# Shaping a nanobody against the quinol monooxygenase YgiN

A single tryptophan sits among the helices, strands and loop residues that form this binding site on YgiN, a quinol monooxygenase from Sphingomonadales. The binder is a nanobody of 113 residues. All structures and binding effects here are computed rather than measured, and may be mistaken.

Target sequence: MILVVGTVRIADGGFEKAAEAMEKNIKATRAEDGCIRYAYARDVLDPQVMHVSEAWRDMDALKAHGKSAHMAEWGKAIASIGASERDLRIYDTDEGTPI

Starting nanobody: QVQLQESGGGLVQAGGSLRLSCAASGNIFNIWDMGWYRQAPGKEREFVAAIYGDGSTDYADSVKGRFTISRDNAKNTVYLQMNSLKPEDTAVYYCASGFGSYWGQGTQVTVSS

Predicted structure:
């Protein structure tokens, strides 16, 4: 299983400006074969910080996601949200143990 | 912050060749994937080619056999060699990395008949 986890800083107003594009991209991504989890969330203590949490069946599923039409469309919206300080990492791991 | 800069675009006659470059700069460690997308006027942005950290490559069917992606890890640079260019290849070409997380500003490629 592949995890993609990290944060990005969104300029003031960027989240609201891109909200429709984010929803469209998230819905399309969650429908992909091999998508286990795909979520964006705002940090409680810093409203400019967005947490990214993704889980994919394997690397081939993540590669297919990167080639998708909806990710290419999302790329157009990224510039409008004022994204900076991006810190995302890929982890090759198991499903984890429920606690 | 990662910055991606495309170069090498221009005007070329059909059947010609062009080489695009994308240099990554900033606080970049271990760029695993780099690739190219393109957008023609009035069309959606579409995938062109990608190269990955495991050395594998992907190509859109429309460019297979004509375009070649390669990378120079020492320079954090990816190249797109475009041969046998067609008017249909006319577009703004964008470099991308981080599975769509980082994008360049684009470089114009125009193929005249």
């Amino acid at each position: 299983m592949i995890l993609v986890v990290g944060t990005v800083r969104i300029a003031d107003g960027g989240f609201e400006k891109a909200a429709e594009a984010m929803e469209k991209n998230i819905k399309a991504t969650r429908a992909e074969d091999g998508c286990i989890r795909y979520a964006y969330a705002r940090d409680v203590l810093d409203p400019q910080v967005m947490h990214v949490s993704e889980a994919w069946r394997d690397m081939d599923a993540l590669k297919a996601h990167g080639k998708s039409a909806h990710m290419a469309e999302w790329g157009k919206a990224i510039a409008s949200i004022g994204a900076s300080e991006r810190d995302l990492r890929i982890y090759d791991t198991d499903e984890g143990t429920p606690i | 912050q990662v910055q991606l800069q495309e170069s090498g675009g221009g005007l070329v006659q059909a059947g010609g060749s062009l080489r695009l470059s994308c240099a990554a700069s900033g606080n970049i460690f271990n760029i695993w994937d780099m690739g190219w997308y393109r957008q023609a006027p009035g069309k959606e942005r579409e995938f062109v080619a990608a190269i990955y950290g495991d050395g594998s490559t992907d190509y859109a069917d429309s460019v297979k056999g004509r375009f070649t992606i390669s990378r120079d890890n020492a320079k954090n640079t990816v190249y797109l060699q475009m041969n046998s260019l067609k008017p249909e290849d006319t577009a703004v070409y964008y470099c991308a990395s981080g599975f769509g997380s980082y994008w360049g500003q684009g470089t114009q490629v125009t193929v005249s008949s």

Numbering runs sequentially along each chain, not by an antibody scheme. Every substitution is in the binder, and each mutant is built from and compared with the reference, the best design so far.

## 1. p.Asn30Arg

Asn30, in CDR1, has no steady contact with the target. The p.Asn30Arg mutant is predicted to engage YgiN about as strongly as the reference does. Arginine finds no lasting partner either, which probably explains the tie. The starting design remains the reference.

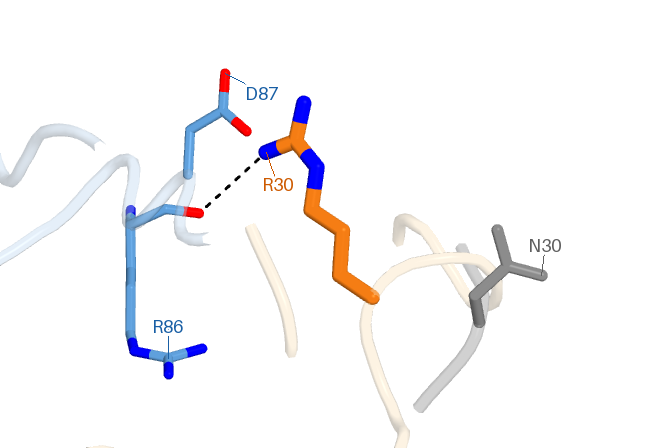
The p.Asn30Arg site near target Arg86 and Asp87, with the old binder laid onto the new pose (old side chain gray, new orange, target residues blue). These views use one predicted model apiece and draw its polar contacts as dashes; a bond that most other predictions lack is treated as absent in the text.

## 2. p.Asn30Arg/p.Gly100Pro/p.Tyr102Ile

Two CDR3 substitutions accompany p.Asn30Arg. Gly100 only grazes target Met71 and Ile78, while Tyr102 lies against target Arg86 and hydrogen-bonds to its backbone. Carrying all three, the binder is predicted to bind better than the reference.

Pro100 rests on target Gly66 and Met71, Ile102 keeps the Arg86 contact without the hydrogen bond, and Arg30 still has no partner. Proline may stiffen the loop while adding nonpolar contact, although its share cannot be separated from the others. All three substitutions enter the reference.

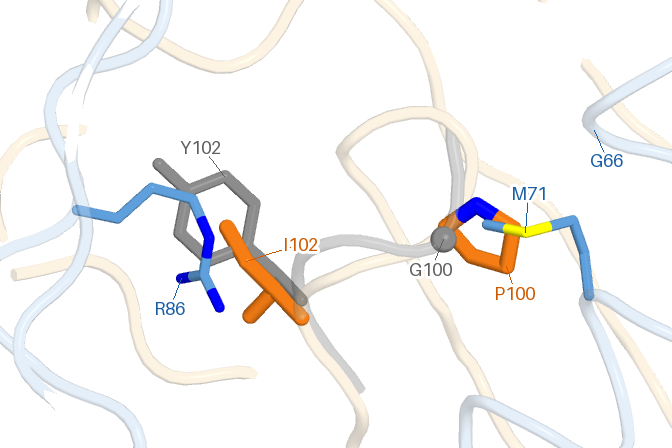
The p.Gly100Pro/p.Tyr102Ile substitutions beside target Gly66, Met71 and Arg86.

## 3. p.Ser101Trp

Ser101, in CDR3, hydrogen-bonds to target Arg86, partly through its own backbone. The predicted interface of p.Ser101Trp is likely better than that of the reference.

The indole ring gives up those bonds and nestles among target Val8, Tyr40, Met50, Val52, Trp74, Ile78 and Leu88. These strand and helix residues form a hydrophobic pocket, and burying a broad ring there probably outweighs the lost polar contacts. This mutant becomes the reference.

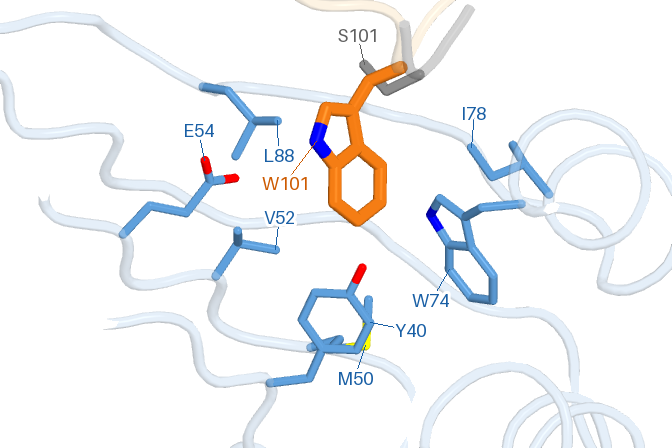
The p.Ser101Trp substitution among target Tyr40, Met50, Val52, Trp74, Ile78 and Leu88.

## 4. p.Asp58Asn

Asp58, in CDR2, lies against target Lys67 and forms a salt bridge with it. In the model, p.Asp58Asn strongly disfavors binding. The mutant cannot be placed reliably on the target, so its contacts are unknown. Asparagine keeps the size of aspartate but not its charge, suggesting that the charge matters. The reference stands.

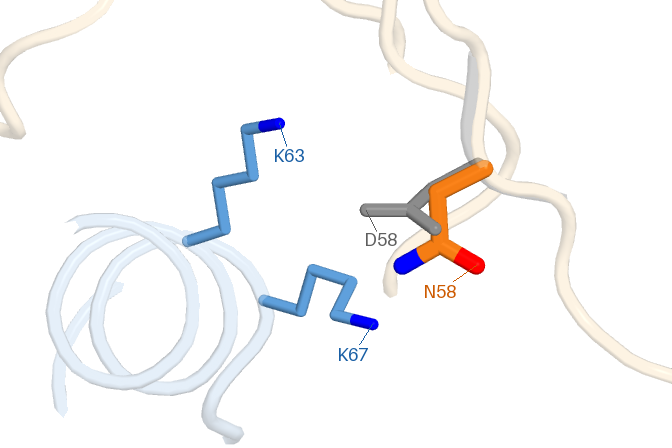
The p.Asp58Asn mutant laid onto the earlier design's pose, near target Lys63 and Lys67.

## 5. p.Pro100Trp

Pro100 rests on Gly66 and Met71 of the target. The p.Pro100Trp mutant is expected to engage YgiN far less strongly than the reference does, and is set aside.

Tryptophan touches the same residues, but binder Phe99 loses target Lys63 and binder Trp103 loses target Ala72. Extra bulk, or the loss of proline's backbone constraint, may unsettle the loop.

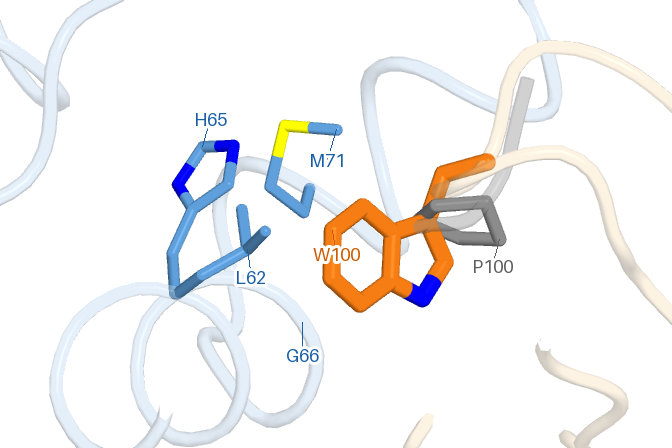
The p.Pro100Trp substitution beside target Leu62, His65, Gly66 and Met71.

## 6. p.Tyr52Met/p.Asp54Asn/p.Phe99Thr

In CDR2, Tyr52 leans on target Lys63 and Asp54 forms a salt bridge with it. In CDR3, Phe99 contacts target Leu62, Lys63 and Ile90. With these substitutions, the binder is predicted to bind far worse, leaving the reference unchanged.

Met52 still touches Lys63, but Asn54 has no steady partner and binder Ser56 loses its hydrogen bond to that lysine. Thr99 reaches only Leu62. Both polar and nonpolar losses may contribute, and no single substitution can be blamed.

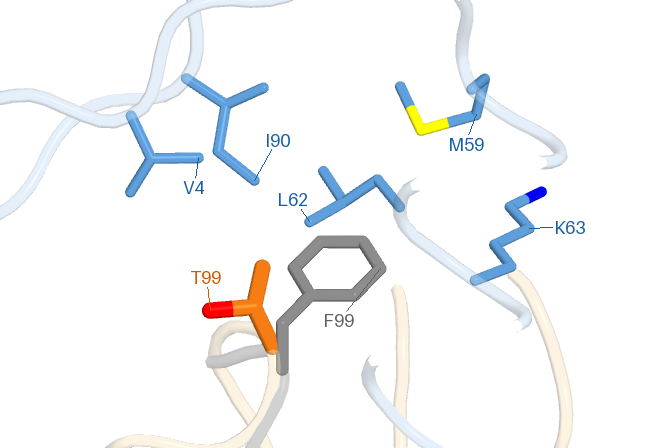
The p.Phe99Thr substitution near target Met59, Leu62, Lys63 and Ile90.

## 7. p.Asp58Tyr

Here tyrosine replaces the aspartate that pairs with target Lys67. The modelled interface of p.Asp58Tyr is far poorer than that of the reference, which is retained. The ring lies against the lysine but offers no salt bridge, so contact alone seems unable to replace the negative charge.

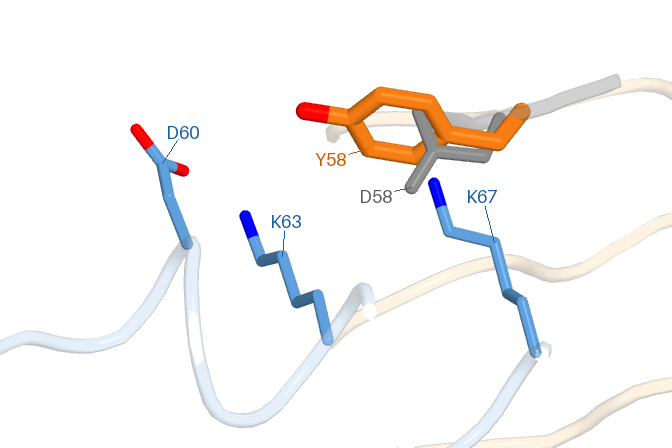
The p.Asp58Tyr substitution near target Asp60, Lys63 and Lys67.

## 8. p.Trp101Phe

Trp101 occupies the target's hydrophobic pocket. Within CDR3, p.Trp101Phe disfavors predicted binding and is not kept.

Phenylalanine retains target Tyr40, Val52, Trp74 and Leu88 but misses Val8, Met50 and Ile78. Binder Gln1 also loses its hydrogen bonds to the backbone of target Glu85 and Arg86, and binder Pro100 leaves target Gly66. The smaller ring appears to fill the pocket only partly.

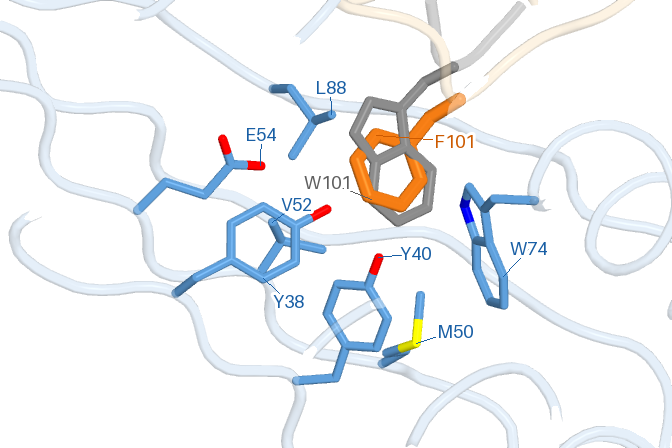
The p.Trp101Phe substitution among target Tyr40, Met50, Val52, Trp74 and Leu88.

## 9. p.Tyr52Glu

The ring of Tyr52 lies against target Lys63. The p.Tyr52Glu mutant is computed to engage YgiN far less strongly than the reference does, and is dropped.

Glutamate forms a salt bridge with Lys63, but binder Asp54 loses its own. Binder Gln1 also loses its bonds to the target backbone, while Phe99 gains contact with target Met59. The two acids may compete for one lysine, so the ring is sacrificed without a net gain in charge pairing.

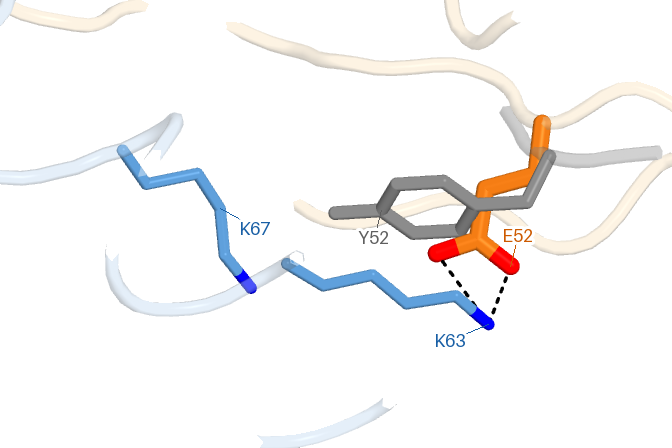
The p.Tyr52Glu substitution near target Lys63 and Lys67.

## 10. p.Ser56Arg/p.Phe99Leu/p.Pro100Glu

Ser56 hydrogen-bonds to target Lys63, Phe99 contacts target Leu62, Lys63 and Ile90, and Pro100 covers target Gly66 and Met71. Carrying these substitutions, the binder is expected to bind far worse than the reference, which stays.

The nanobody docks differently. Arg56 merely brushes target Lys67, Ser68, Ala69 and Ala72, Leu99 moves onto Gly66 and Met71, and Glu100 gains a salt bridge and a backbone hydrogen bond with target Arg86. These contacts apparently do not compensate for the original arrangement, though the individual effects are unresolved.

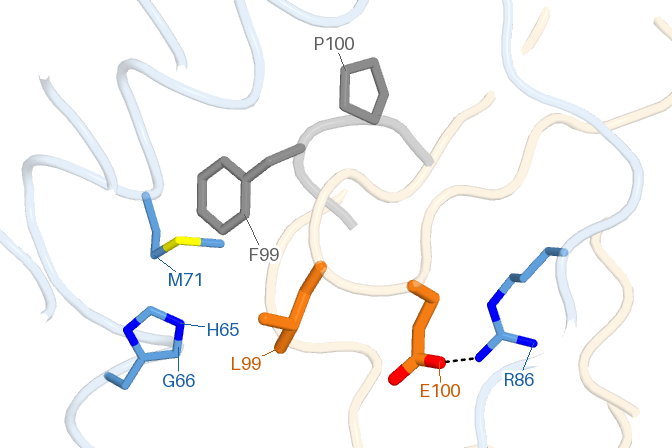
The p.Phe99Leu/p.Pro100Glu substitutions near target Gly66, Met71 and Arg86, with the old binder laid onto the new pose.

## 11. p.Tyr52Leu/p.Trp101Asp/p.Ile102Val

Tyr52 touches target Lys63, Trp101 fills the pocket, and Ile102 lies on target Arg86. The predicted interface for this mutant is far worse than that of the reference, and it is discarded. No trustworthy pose emerges. A charged aspartate should suit a hydrophobic pocket poorly, but the other two substitutions may also contribute.

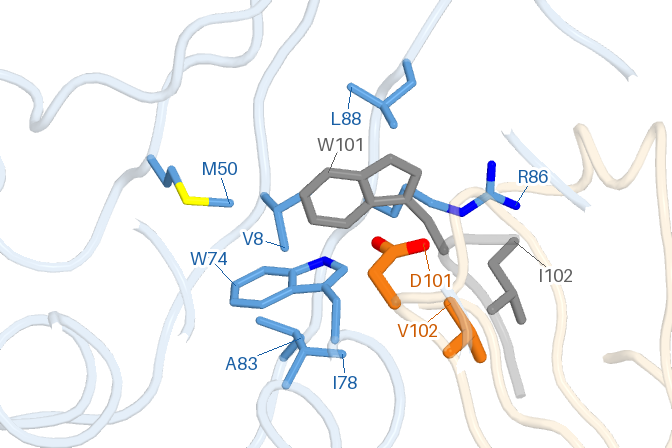
The p.Trp101Asp/p.Ile102Val substitutions with target Val8, Met50, Trp74, Ile78, Arg86 and Leu88.

## 12. p.Asp58Asn/p.Trp101Ser/p.Ile102Tyr

Asp58 pairs with target Lys67, while Trp101 and Ile102, which revert here to their starting residues, contact the pocket and target Arg86. Together, the substitutions strongly disfavor binding in the model, and none is kept.

In an altered pose, Asn58 meets target Lys76, Ser101 lies on Arg86, and Tyr102 has no steady partner. Losing both the salt bridge and the buried ring plausibly frees the binder to shift.

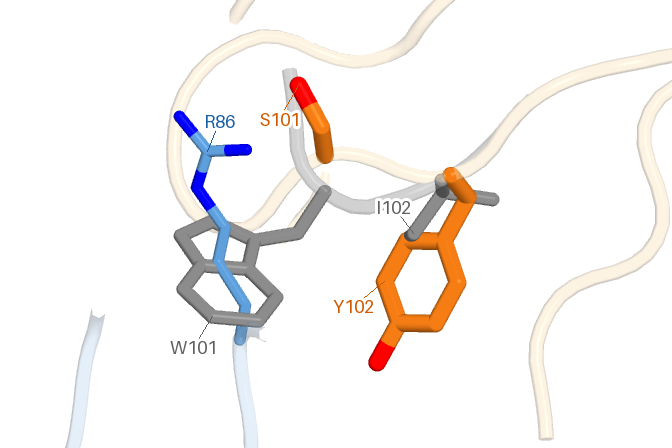
The p.Trp101Ser/p.Ile102Tyr substitutions near target Arg86, with the old binder laid onto the new pose.

## 13. p.Pro100Phe

Phenylalanine replaces the proline seated on target Gly66 and Met71. The p.Pro100Phe mutant is predicted to engage YgiN far less strongly than the reference does, and is not adopted.

Both contacts persist, but binder Phe99 exchanges target Lys63 for Met59, and binder Gln1 loses its bond to target Arg86. As with tryptophan, a large ring seems to disturb its neighbors without reaching new partners.

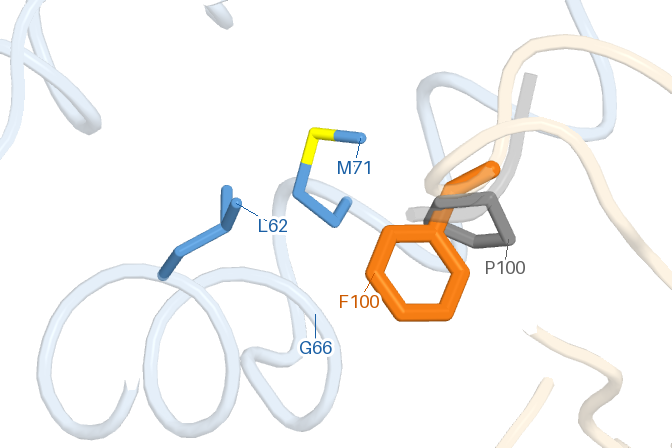
The p.Pro100Phe substitution beside target Leu62, Gly66 and Met71.

## 14. p.Asp58Gly

This substitution removes the side chain that bridges to target Lys67. Carrying p.Asp58Gly, the binder is predicted to bind far worse, so the reference holds. Its position on the target is uncertain. Glycine, asparagine and tyrosine differ widely in size, which points to their missing charge as the shared cause.

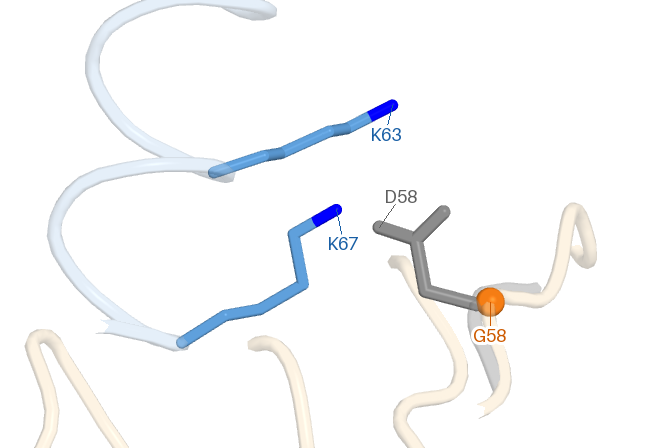
The p.Asp58Gly mutant laid onto the earlier design's pose, near target Lys63 and Lys67.

## 15. p.Trp101Ile

Isoleucine replaces the indole buried beside target Trp74. The computed interface of p.Trp101Ile is far worse than that of the reference, which remains in place.

Ile101 reaches only target Arg86 and Leu88. Binder Gln1 and Pro100 lose the same contacts as with p.Trp101Phe. Hydrophobicity alone seems insufficient, since predicted binding falls from tryptophan to phenylalanine to isoleucine as less of the pocket is filled.

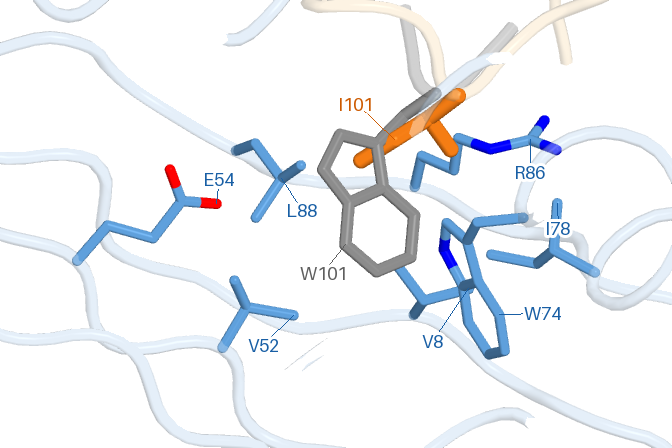
The p.Trp101Ile substitution with target Val8, Val52, Trp74, Ile78, Arg86 and Leu88.

## 16. p.Trp32Ser/p.Phe99Thr/p.Pro100Val

Trp32, in CDR1, lies on target Met59 and Lys63. Phe99 contacts target Leu62, Lys63 and Ile90, and Pro100 touches target Gly66 and Met71. This combination strongly disfavors predicted binding and is not carried forward.

Ser32 has no steady partner, Thr99 keeps only Leu62, and Val100 keeps only Met71. The combined loss of packing is the likely cause, but it cannot be apportioned.

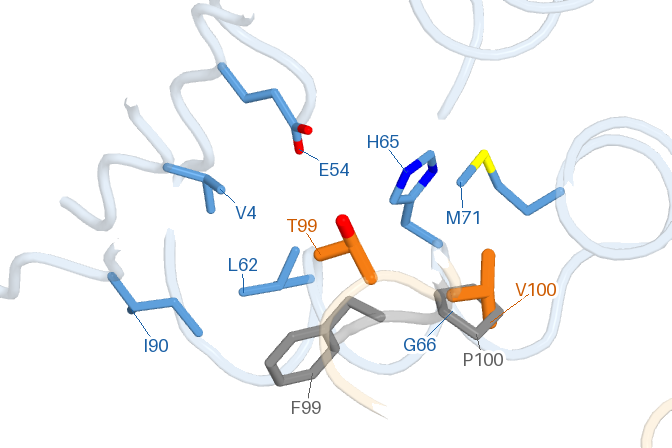
The p.Phe99Thr/p.Pro100Val substitutions near target Leu62, Gly66, Met71 and Ile90.

## The best design and the preferences of YgiN

The best design is mutant 3, p.Asn30Arg/p.Gly100Pro/p.Ser101Trp/p.Tyr102Ile. It is predicted to bind far better than the starting nanobody, with a confidently modelled interface.

Final sequence: QVQLQESGGGLVQAGGSLRLSCAASGNIFRIWDMGWYRQAPGKEREFVAAIYGDGSTDYADSVKGRFTISRDNAKNTVYLQMNSLKPEDTAVYYCASGFPWIWGQGTQVTVSS

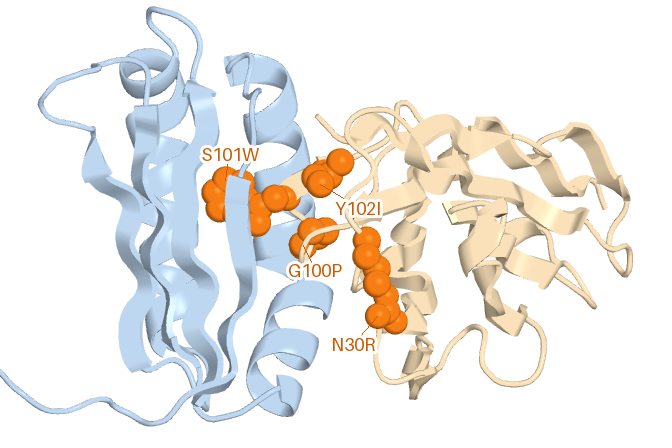
The final complex, with the target pale blue, the binder pale orange and the side chains that differ from the start as orange spheres.

The predictions favor a large aromatic side chain at binder position 101, with tryptophan the best of those tried, filling the pocket around target Trp74. They also favor aspartate at position 58, opposite target Lys67, and a compact proline at position 100, against target Gly66 and Met71.

Around target Lys63, they favor retaining binder Tyr52, together with Trp32, Asp54, Ser56 and Phe99, although those four change only in combinations. Binder Ile102 lies on target Arg86, but its own contribution is untested, and Arg30 appears incidental.

The modelled results argue against shrinking residue 101, neutralizing residue 58, placing bulky rings at position 100, or introducing a second acid at position 52 for a lysine that already has a partner.